Nanobody mutations at the N-terminal loop and first helix of a STAS domain protein

The target is a STAS domain-containing protein from Noviherbaspirillum, and the binder is a nanobody. The structures and binding effects described here were all computed; none was measured.

The site poses a mixed chemical problem. One part is a helix face of small, nonpolar side chains, the target's A15, V16, V18 and A19, which offers little to grip. Charged residues, R14, D22 and R26, stand around it. Beside the helix lie loops carrying two exposed aromatic rings, F2 and F6, along with the polar N12. A binder has to cover the greasy surface closely and still find acceptable partners for the charges.

Both chains are numbered sequentially from their first residue, so the nanobody numbers follow no antibody scheme.

Target sequence: MFRPAFSLTVGNARAVLVAGLDAIARGQTDIDLSGLATVDSAAVATMVSWQRAARSAGKTLTFTGVAPNLHSLIELYGAADLLQVDAHHGHHRAELAGHPQH
Starting nanobody: QVQLVESGGGLVQAGDSLRLACAASGITSSIFFLGWFRQAPGKEREYIARIIWGAGITYYADSVKGRYTISRDNAKNTAYLQMNSLKPEDTANYYCAAKDTDSFSPSPESFDYWGQGTQVTVSS

Predicted starting complex, target first:
């Protein structure tokens, strides 16, 4: 199981992207995001790129452990359907303390 | 442009643990992978473990999986190799290596920067 543990922000997104692409190429379809303490818009772009790579190989990724603030960013960018990330937090019903809401 | 200095080697007994350190200096932000290799007398240099420097994601050779842990101290440009349950077969010169490219090859030839090595000797 691929589980990035630090952050996924503009500062490290390339390294995390490449690591996830390698995991997908090796046949992994589950990505656990529960270890991410800090995210920004680069996290959504990274997840989209991972899902595109998986779909090109005829597979679809399952994302787990998506925190409310990351879920809000995914909704902001209209990526929720592509990323299939509603399993742990209702689509538009995330209760966010201290996070932006749209 | 990257310099690597290993430390922490020495003589230990079978079953002991030992932690090696690799201090990186220079343009360390360019490092993609940092890894550990070892070379026993008369043998080829063997891949042990590597870490994606910016993401902290780790990979291990099957020969050491479950006994060795690679890690990074983000506050210092230092990587560590924690070696547990050491065996006489682990006796070798241990090298830290780094590369700027995102090639996932574990081959020594794909690494651009090397330390001078630190000797680990495990007596029975």
């Amino acid at each position: 199981m691929f589980r990035p543990a630090f952050s996924l922000t503009v500062g490290n997104a390339r390294a995390v992207l490449v690591a996830g692409l390698d995991a997908i190429a090796r046949g992994q379809t589950d990505i656990d995001l529960s270890g991410l303490a800090t995210v920004d818009s680069a996290a959504v772009a990274t997840m989209v790129s991972w899902q595109r790579a998986a779909r090109s190989a005829g597979k679809t990724l399952t994302f787990t452990g998506v925190a409310p603030n990351l879920h809000s960013l995914i909704e902001l960018y209209g990526a929720a359907d592509l990323l299939q990330v509603d399993a742990h937090h209702g689509h538009h019903r995330a209760e966010l303390a201290g996070h932006p809401q749209h | 442009q990257v310099q690597l200095v290993e430390s922490g080697g020495g003589l230990v007994q079978a079953g002991d643990s030992l932690r090696l350190a690799c201090a990186a200096s220079g343009i360390t932000s360019s490092i993609f992978f940092l890894g550990w290799f070892r070379q026993a007398p008369g043998k080829e240099r063997e891949y042990i473990a590597r870490i994606i420097w910016g993401a902290g994601i780790t990979y291990y050779a099957d020969s050491v999986k479950g006994r060795y842990t690679i890690s990074r101290d983000n506050a210092k440009n230092t990587a560590y190799l924690q070696m547990n349950s050491l065996k006489p077969e682990d006796t070798a010169n241990y090298y830290c290596a780094a590369k700027d490219t995102d090639s996932f090859s574990p081959s020594p030839e794909s690494f651009d920067y090397w330390g001078q090595g630190t000797q680990v000797t495990v007596s029975s």

In the starting model, the binder's F32, in CDR1, lay against the target's R14, A15 and V18. From CDR2, I52 touched A19 and I57 touched F2. From CDR3, D102 formed a salt bridge with R14 and also met V18, while F104 packed against V18 and D22. This nanobody was the first parent.

As a result of I57→W, affinity toward the target was predicted to be lost, and the parent was kept. I57 is a CDR2 residue that rested on the target's F2. Tryptophan is also hydrophobic but much larger, and it may not have been accommodated in this parent. The mutant's pose could not be modelled reliably, so its contacts cannot settle the point.

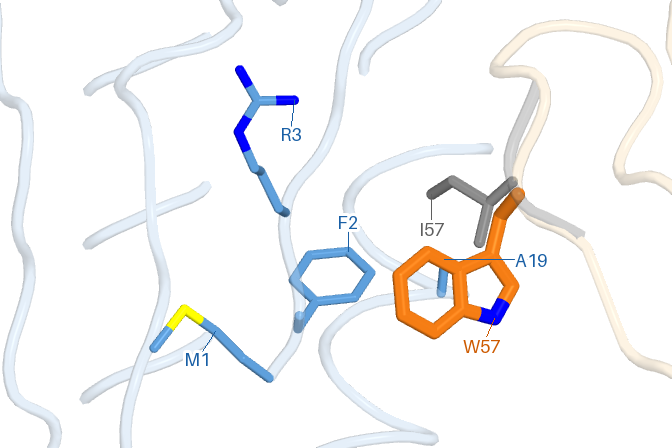
Close-up of I57→W laid onto the parent's pose, with the old side chain in gray, the new one in orange and the target's M1, F2, R3 and A19 in blue. Dashes in these pictures mark polar contacts in a single prediction; the description keeps to bonds found in a majority of the models.

The binder was next changed by G54→K/I57→W/D102→E. What followed for binding, by prediction, was impairment, and the parent stayed. In the parent, G54 only grazed the target's F6 and N12, I57 met F2, and D102 paired with R14. Lysine adds a long positive chain, and glutamate keeps the acid's charge on a longer one. I57→W had already scored poorly alone, but the separate effects of the other two mutations cannot be read from this mutant, which had no dependable pose.

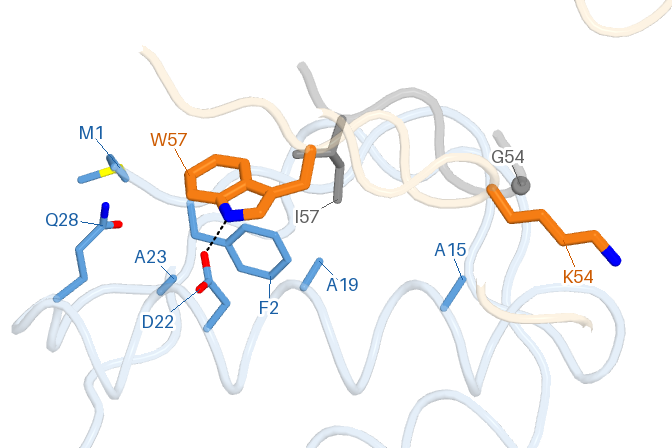
Close-up of I57→W and G54→K, with the target's M1, F2, A15, A19, D22, A23 and Q28.

The I57→W/D102→E mutant was expected to bind the target less avidly than the parent, which was therefore retained. Position 102 faced the target's R14 and V18, and glutamate could in principle still answer the arginine's charge. Position 57 again exchanged a compact side chain for a bulky one beside F2. The model gave no trustworthy contacts for either new residue, so the result cannot be divided between them.

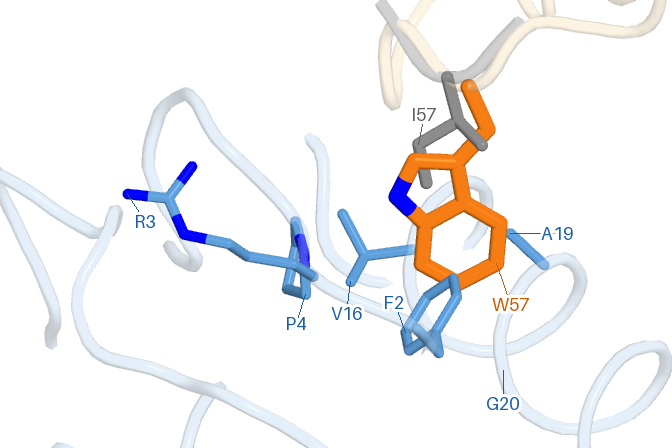
Close-up of I57→W laid onto the parent's pose, with the target's F2, R3, P4, V16, A19 and G20.

The binder bearing F32→D/A55→I/Y59→N was predicted to stick to the target worse than the parent, and it was not carried forward. F32 had covered the target's R14, A15 and V18, A55 had lightly touched F6, A15 and V16, and Y59 had made slight contact with A19 and D22. A charged aspartate is poorly suited to a surface of alanine and valine, which may have contributed. The three mutations came together, however, and the interface was not reliably modelled.

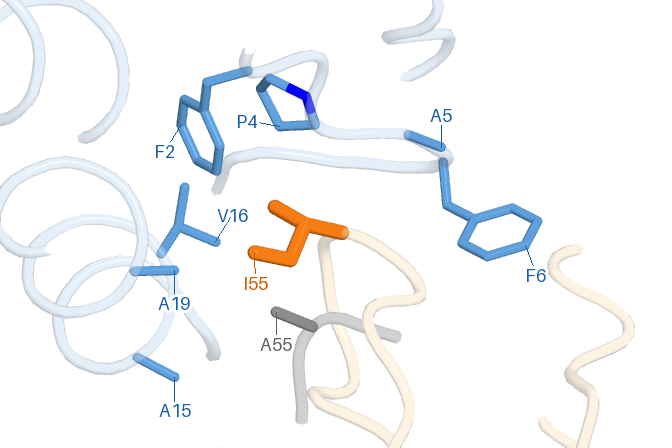
Close-up of A55→I, with the target's F2, P4, A5, F6, A15, V16 and A19.

As a result of A55→F, affinity was again predicted to be lost, leaving the parent unchanged. A55 is a small CDR2 residue that sat near the target's F6, A15 and V16 without pressing firmly on any of them. Phenylalanine is hydrophobic, as the surroundings are, but far larger than alanine, so crowding is a reasonable inference. No confident placement of the new ring was available to confirm it.

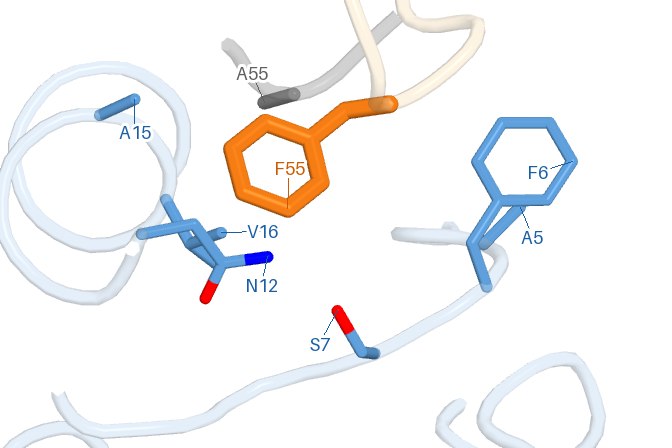
Close-up of A55→F, with the target's A5, F6, S7, N12, A15 and V16.

The binder was then changed by G56→H/D102→E/F111→Y. What followed for binding was a large predicted enhancement, and this mutant became the new parent. G56 had barely met the target's F6, whereas H56 packed against it. E102 kept both the salt bridge to R14 and the contact with V18 that D102 had made. Residue 111 had no steady contact before or after, and F32 no longer touched R14. The new aromatic contact between H56 and F6 is a plausible source of the gain, though the three mutations were not separated here.

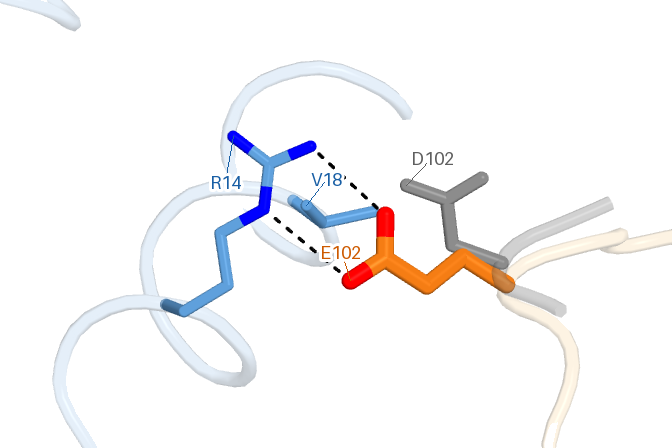
Close-up of D102→E, with the target's R14 and V18.

The F32→S/I52→Y mutant was expected to bind the target far less avidly than the parent, so the parent stayed. F32 was now packed on the target's A15 and V18, and I52 on A19. Serine is small and polar and cannot cover the nonpolar surface that phenylalanine did, while tyrosine puts a larger, partly polar side chain where isoleucine had fitted against an alanine. Either change could have hurt. With no reliable pose, the loss cannot be assigned to one of them.

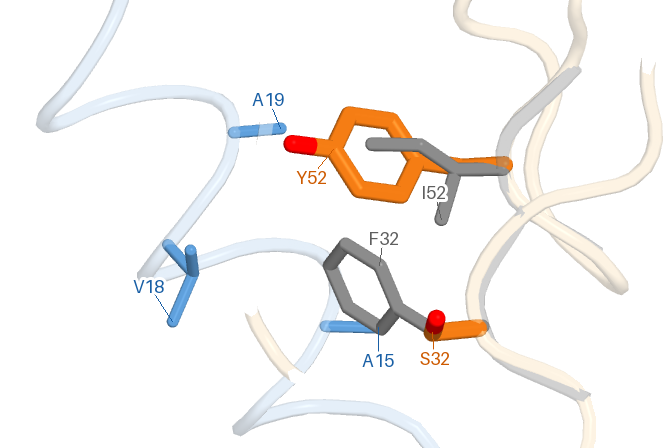
Close-up of I52→Y and F32→S laid onto the parent's pose, with the target's A15, V18 and A19.

The binder bearing I57→W/S103→D was predicted to stick to the target better than the parent, and it replaced it. I57 had touched only the target's F2; W57 reached F2, R3 and A19. Elsewhere, I52 gained contact with A15, and Y59 gained a hydrogen bond to D22 as well as packing on it, while F104 gave up a contact with A19. Residue 103 had no steady contact in either form. The broader nonpolar coverage by tryptophan probably helped, in contrast to the outcome of I57→W in the starting nanobody. Tryptophan's value may therefore depend on its surroundings in the binder.

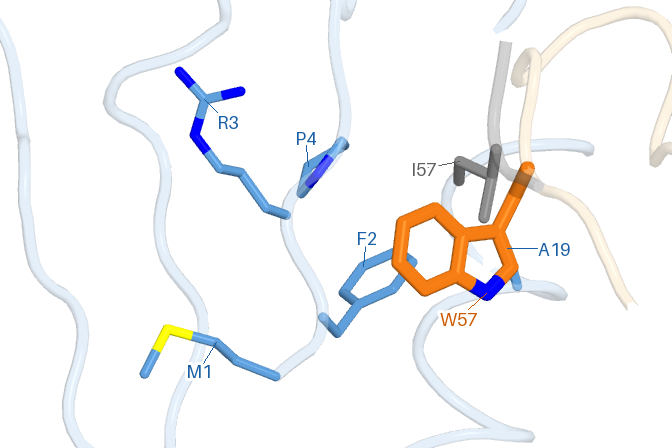
Close-up of I57→W, with the target's M1, F2, R3, P4 and A19.

As a result of F32→Y/G54→Q, affinity toward the target was predicted to be lost by a wide margin, and the parent was kept. F32 packed on the target's A15 and V18, and the backbone of G54 made a hydrogen bond to N12. Tyrosine keeps the ring but adds a polar hydroxyl, a possible liability against nonpolar neighbors. Glutamine adds a polar chain where there had been none. The model did not place either one dependably, so their shares remain unknown from this mutant.

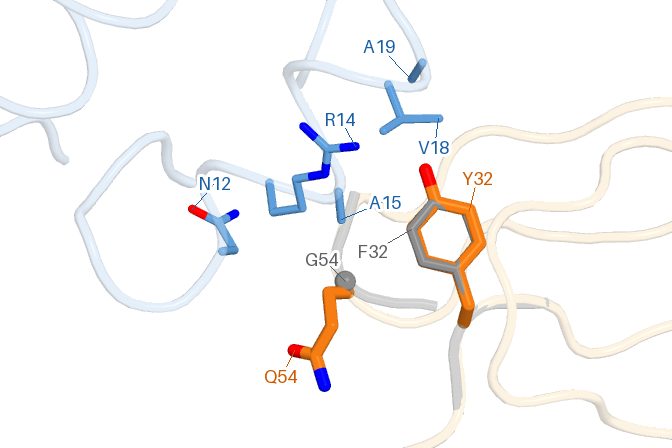
Close-up of F32→Y and G54→Q laid onto the parent's pose, with the target's N12, R14, A15, V18 and A19.

The binder was changed by G54→D alone. What followed for binding was no appreciable net effect, by prediction, and the parent stayed in place. The hydrogen bond to the target's N12 came from the binder's backbone at position 54, and it was still there with aspartate. Because that bond does not depend on the side chain, its survival fits the neutral outcome. The added negative charge made no contact that would argue for a gain or a loss.

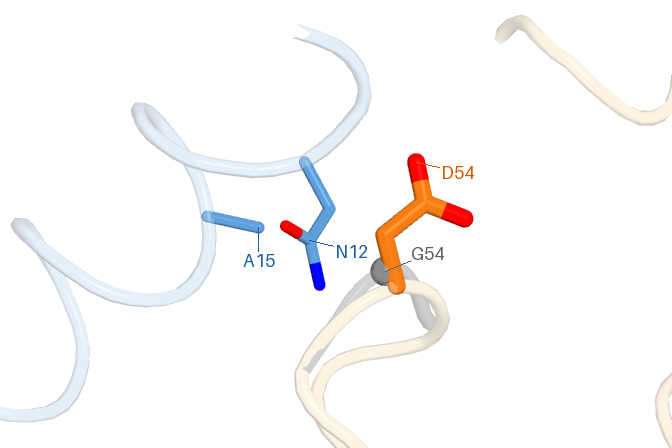
Close-up of G54→D, with the target's N12 and A15.

The F32→L/G54→Q/Y59→G mutant was expected to bind the target far less avidly than the parent, which was retained. Leucine is hydrophobic but lacks the flat ring that F32 laid on the target's A15 and V18. Glycine at 59 has no side chain with which to replace the tyrosine's hydrogen bond to D22 or its packing on D22 and R26. Losing those contacts is a likely part of the explanation, but the mutations were not isolated and no confident pose was obtained.

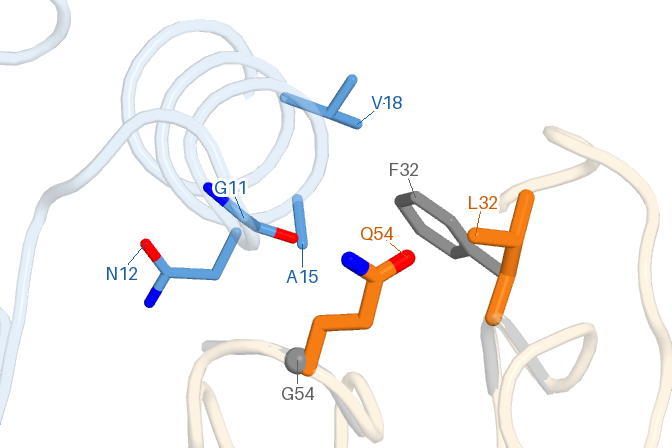
Close-up of G54→Q and F32→L laid onto the parent's pose, with the target's G11, N12, A15 and V18.

The binder bearing R50→Y/I52→V/G54→S was predicted to stick to the target much worse than the parent, and the parent stayed. R50 sat near the target's R26, a pairing of like charges, so its removal might have been thought harmless. I52 packed on A15 and A19, and valine, being shorter, may cover them less well. Position 54 supplied the backbone hydrogen bond to N12. The combined result does not show which mutation mattered, and the contacts could not be modelled with confidence.

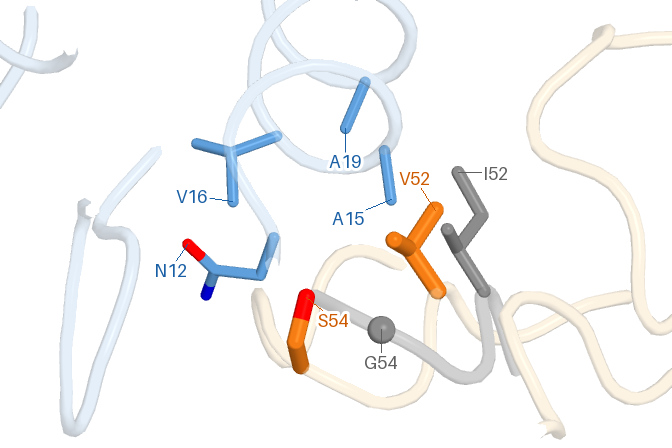
Close-up of I52→V and G54→S, with the target's N12, A15, V16 and A19.

As a result of F32→Y, made alone, affinity toward the target was predicted to be largely lost, and the parent was kept. The only change was a hydroxyl on the ring that met the target's A15 and V18. A polar group facing a nonpolar surface is the simplest inference, although the new pose was too uncertain to show it. This mutant also indicates that F32→Y was enough by itself to account for a large loss of the kind predicted when it was paired with G54→Q.

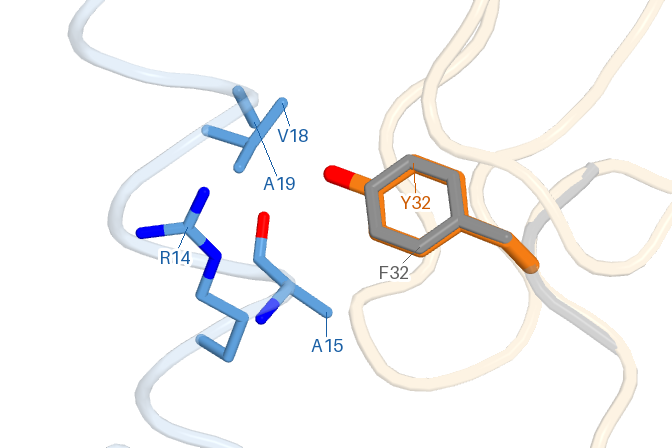
Close-up of F32→Y laid onto the parent's pose, with the target's R14, A15, V18 and A19.

The binder was changed by W57→I, which restored the starting residue in the current parent. What followed for binding was a predicted impairment, and tryptophan was kept. I57 touched the target's F2 and P4 but not R3 or A19. I52 lost its contact with A15, and Y59 lost both its hydrogen bond to D22 and its packing there; F104 regained A19. The smaller side chain seems to cover less of the target. Since S103→D was not reversed, this mutant supports a favorable role for W57 in its own right.

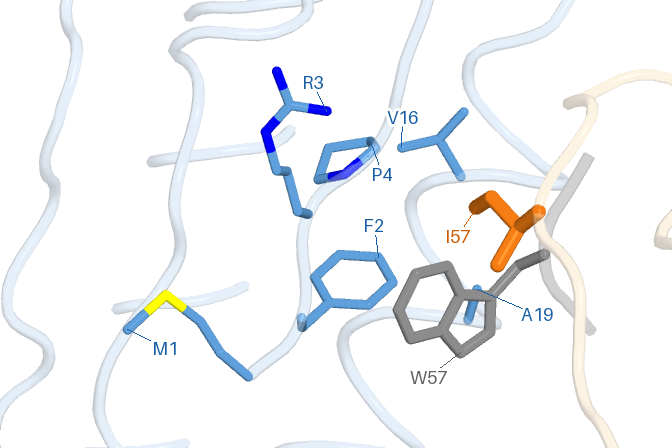
Close-up of W57→I, with the target's M1, F2, R3, P4, V16 and A19.

The A55→P/W57→Y/E102→D mutant was expected to bind the target far less avidly than the parent, so the parent remained. A55 now packed on the target's A15 and V16, W57 on F2, R3 and A19, and E102 on V18 while paired with R14. Proline restricts the backbone, tyrosine is smaller and more polar than tryptophan, and aspartate is a shorter acid than glutamate. Any of these could be unfavorable, but they were tested together and without a reliable pose.

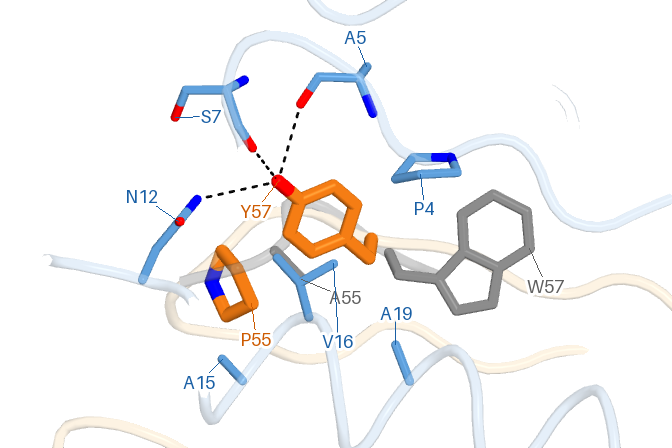
Close-up of W57→Y and A55→P, with the target's P4, A5, S7, N12, A15, V16 and A19.

The binder bearing W57→V was predicted to stick to the target worse than the parent, which was retained. Like isoleucine at this position, V57 met the target's F2 and P4 and missed R3 and A19. The I52 contact with A15 and the Y59 packing on D22 were lost as well. Valine is hydrophobic, so the likelier shortfall is size.

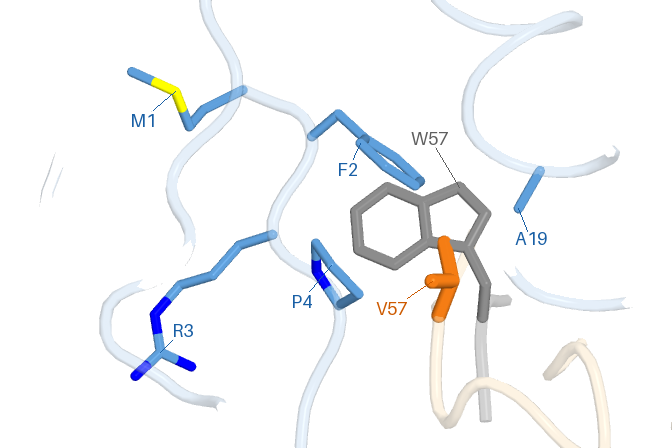
Close-up of W57→V, with the target's M1, F2, R3, P4 and A19.

As a result of F104→V, affinity toward the target was predicted to be largely lost, and the parent stayed. F104, in CDR3, packed against the target's V18 and D22. Valine is nonpolar too, but it is smaller and has no ring, so it probably fills this part of the interface poorly. Its actual contacts could not be modelled with confidence.

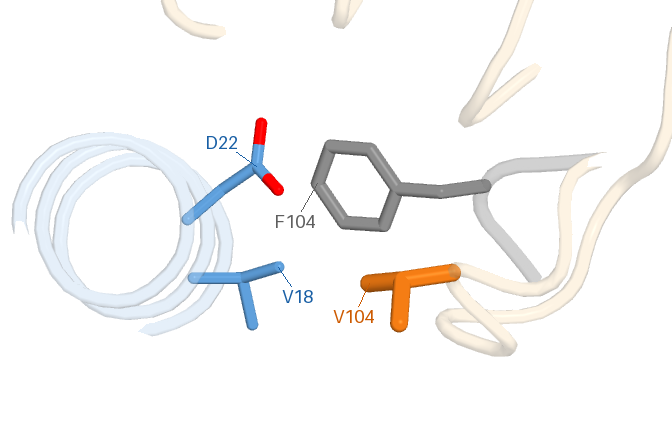
Close-up of F104→V, with the target's V18 and D22.

The binder was changed by H56→N. What followed for binding was a predicted impairment, and histidine was kept. N56 still packed against the target's F6, so the contact list alone does not explain the drop. Asparagine is polar but has no aromatic ring, and it may therefore make a poorer partner for phenylalanine.

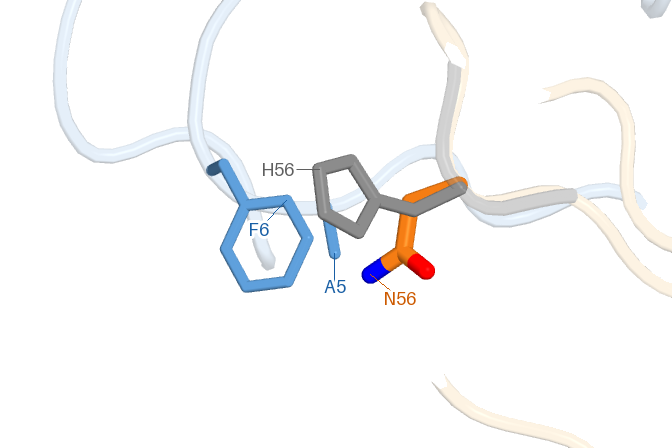
Close-up of H56→N, with the target's A5 and F6.

The G54→K mutant was expected to bind the target more avidly than the parent, and it became the new parent. As with aspartate, the backbone hydrogen bond from position 54 to the target's N12 was preserved. The lysine side chain itself had no recorded contact, so the contacts do not explain the improvement.

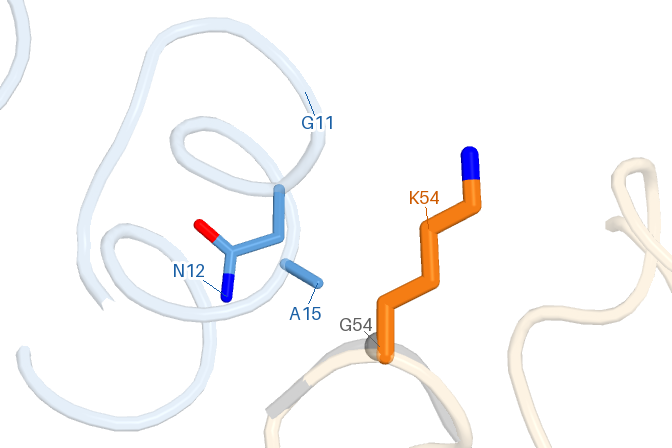
Close-up of G54→K, with the target's G11, N12 and A15.

That mutant was the best of the run and was predicted to bind far better than the starting nanobody. It combines G54→K, G56→H, I57→W, D102→E, S103→D and F111→Y, and its interface was modelled with confidence.

Final nanobody: QVQLVESGGGLVQAGDSLRLACAASGITSSIFFLGWFRQAPGKEREYIARIIWKAHWTYYADSVKGRYTISRDNAKNTAYLQMNSLKPEDTANYYCAAKDTEDFSPSPESYDYWGQGTQVTVSS

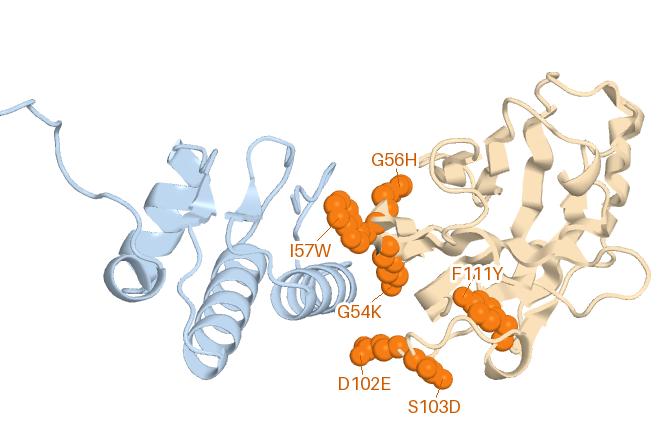
The whole final complex, with the target in pale blue, the binder in pale orange and the side chains that differ from the start as orange spheres.

What this target wants from a binder, as far as the predictions show, is close hydrophobic cover over the helix, with polar partners at its edges. They favor phenylalanine at binder position 32, against the target's A15 and V18. Tyrosine alone was costly there, and aspartate, serine and leucine appeared only in mutants that also fared worse. Phenylalanine is likewise favored at 104, against V18 and D22, where valine was a poor substitute.

In CDR2, the predictions favor a large aromatic at 57, with tryptophan better than isoleucine or valine in the later parent. The same tryptophan did not help the starting nanobody, so it should be judged in context. Histidine at 56 suits the target's F6 better than asparagine does. Position 55 is best left small, since phenylalanine was unfavorable there; isoleucine and proline were tried only in combinations. Isoleucine at 52 fits A15 and A19, but its replacements were never tested alone. The same caution applies to tyrosine at 59, whose hydrogen bond to D22 is worth keeping.

At 54, the backbone contact with N12 tolerates different side chains: aspartate was neutral and lysine favorable, for reasons the contacts do not reveal. At 102, an acid is the sensible partner for the target's R14. No mutant removed that charge, and the preference for glutamate over aspartate was never isolated. The contributions of D103 and Y111, which have no steady contact with the target, also remain open. Above all, the predictions advise against placing polar groups over the alanine and valine surface, or trimming the aromatic side chains that cover it.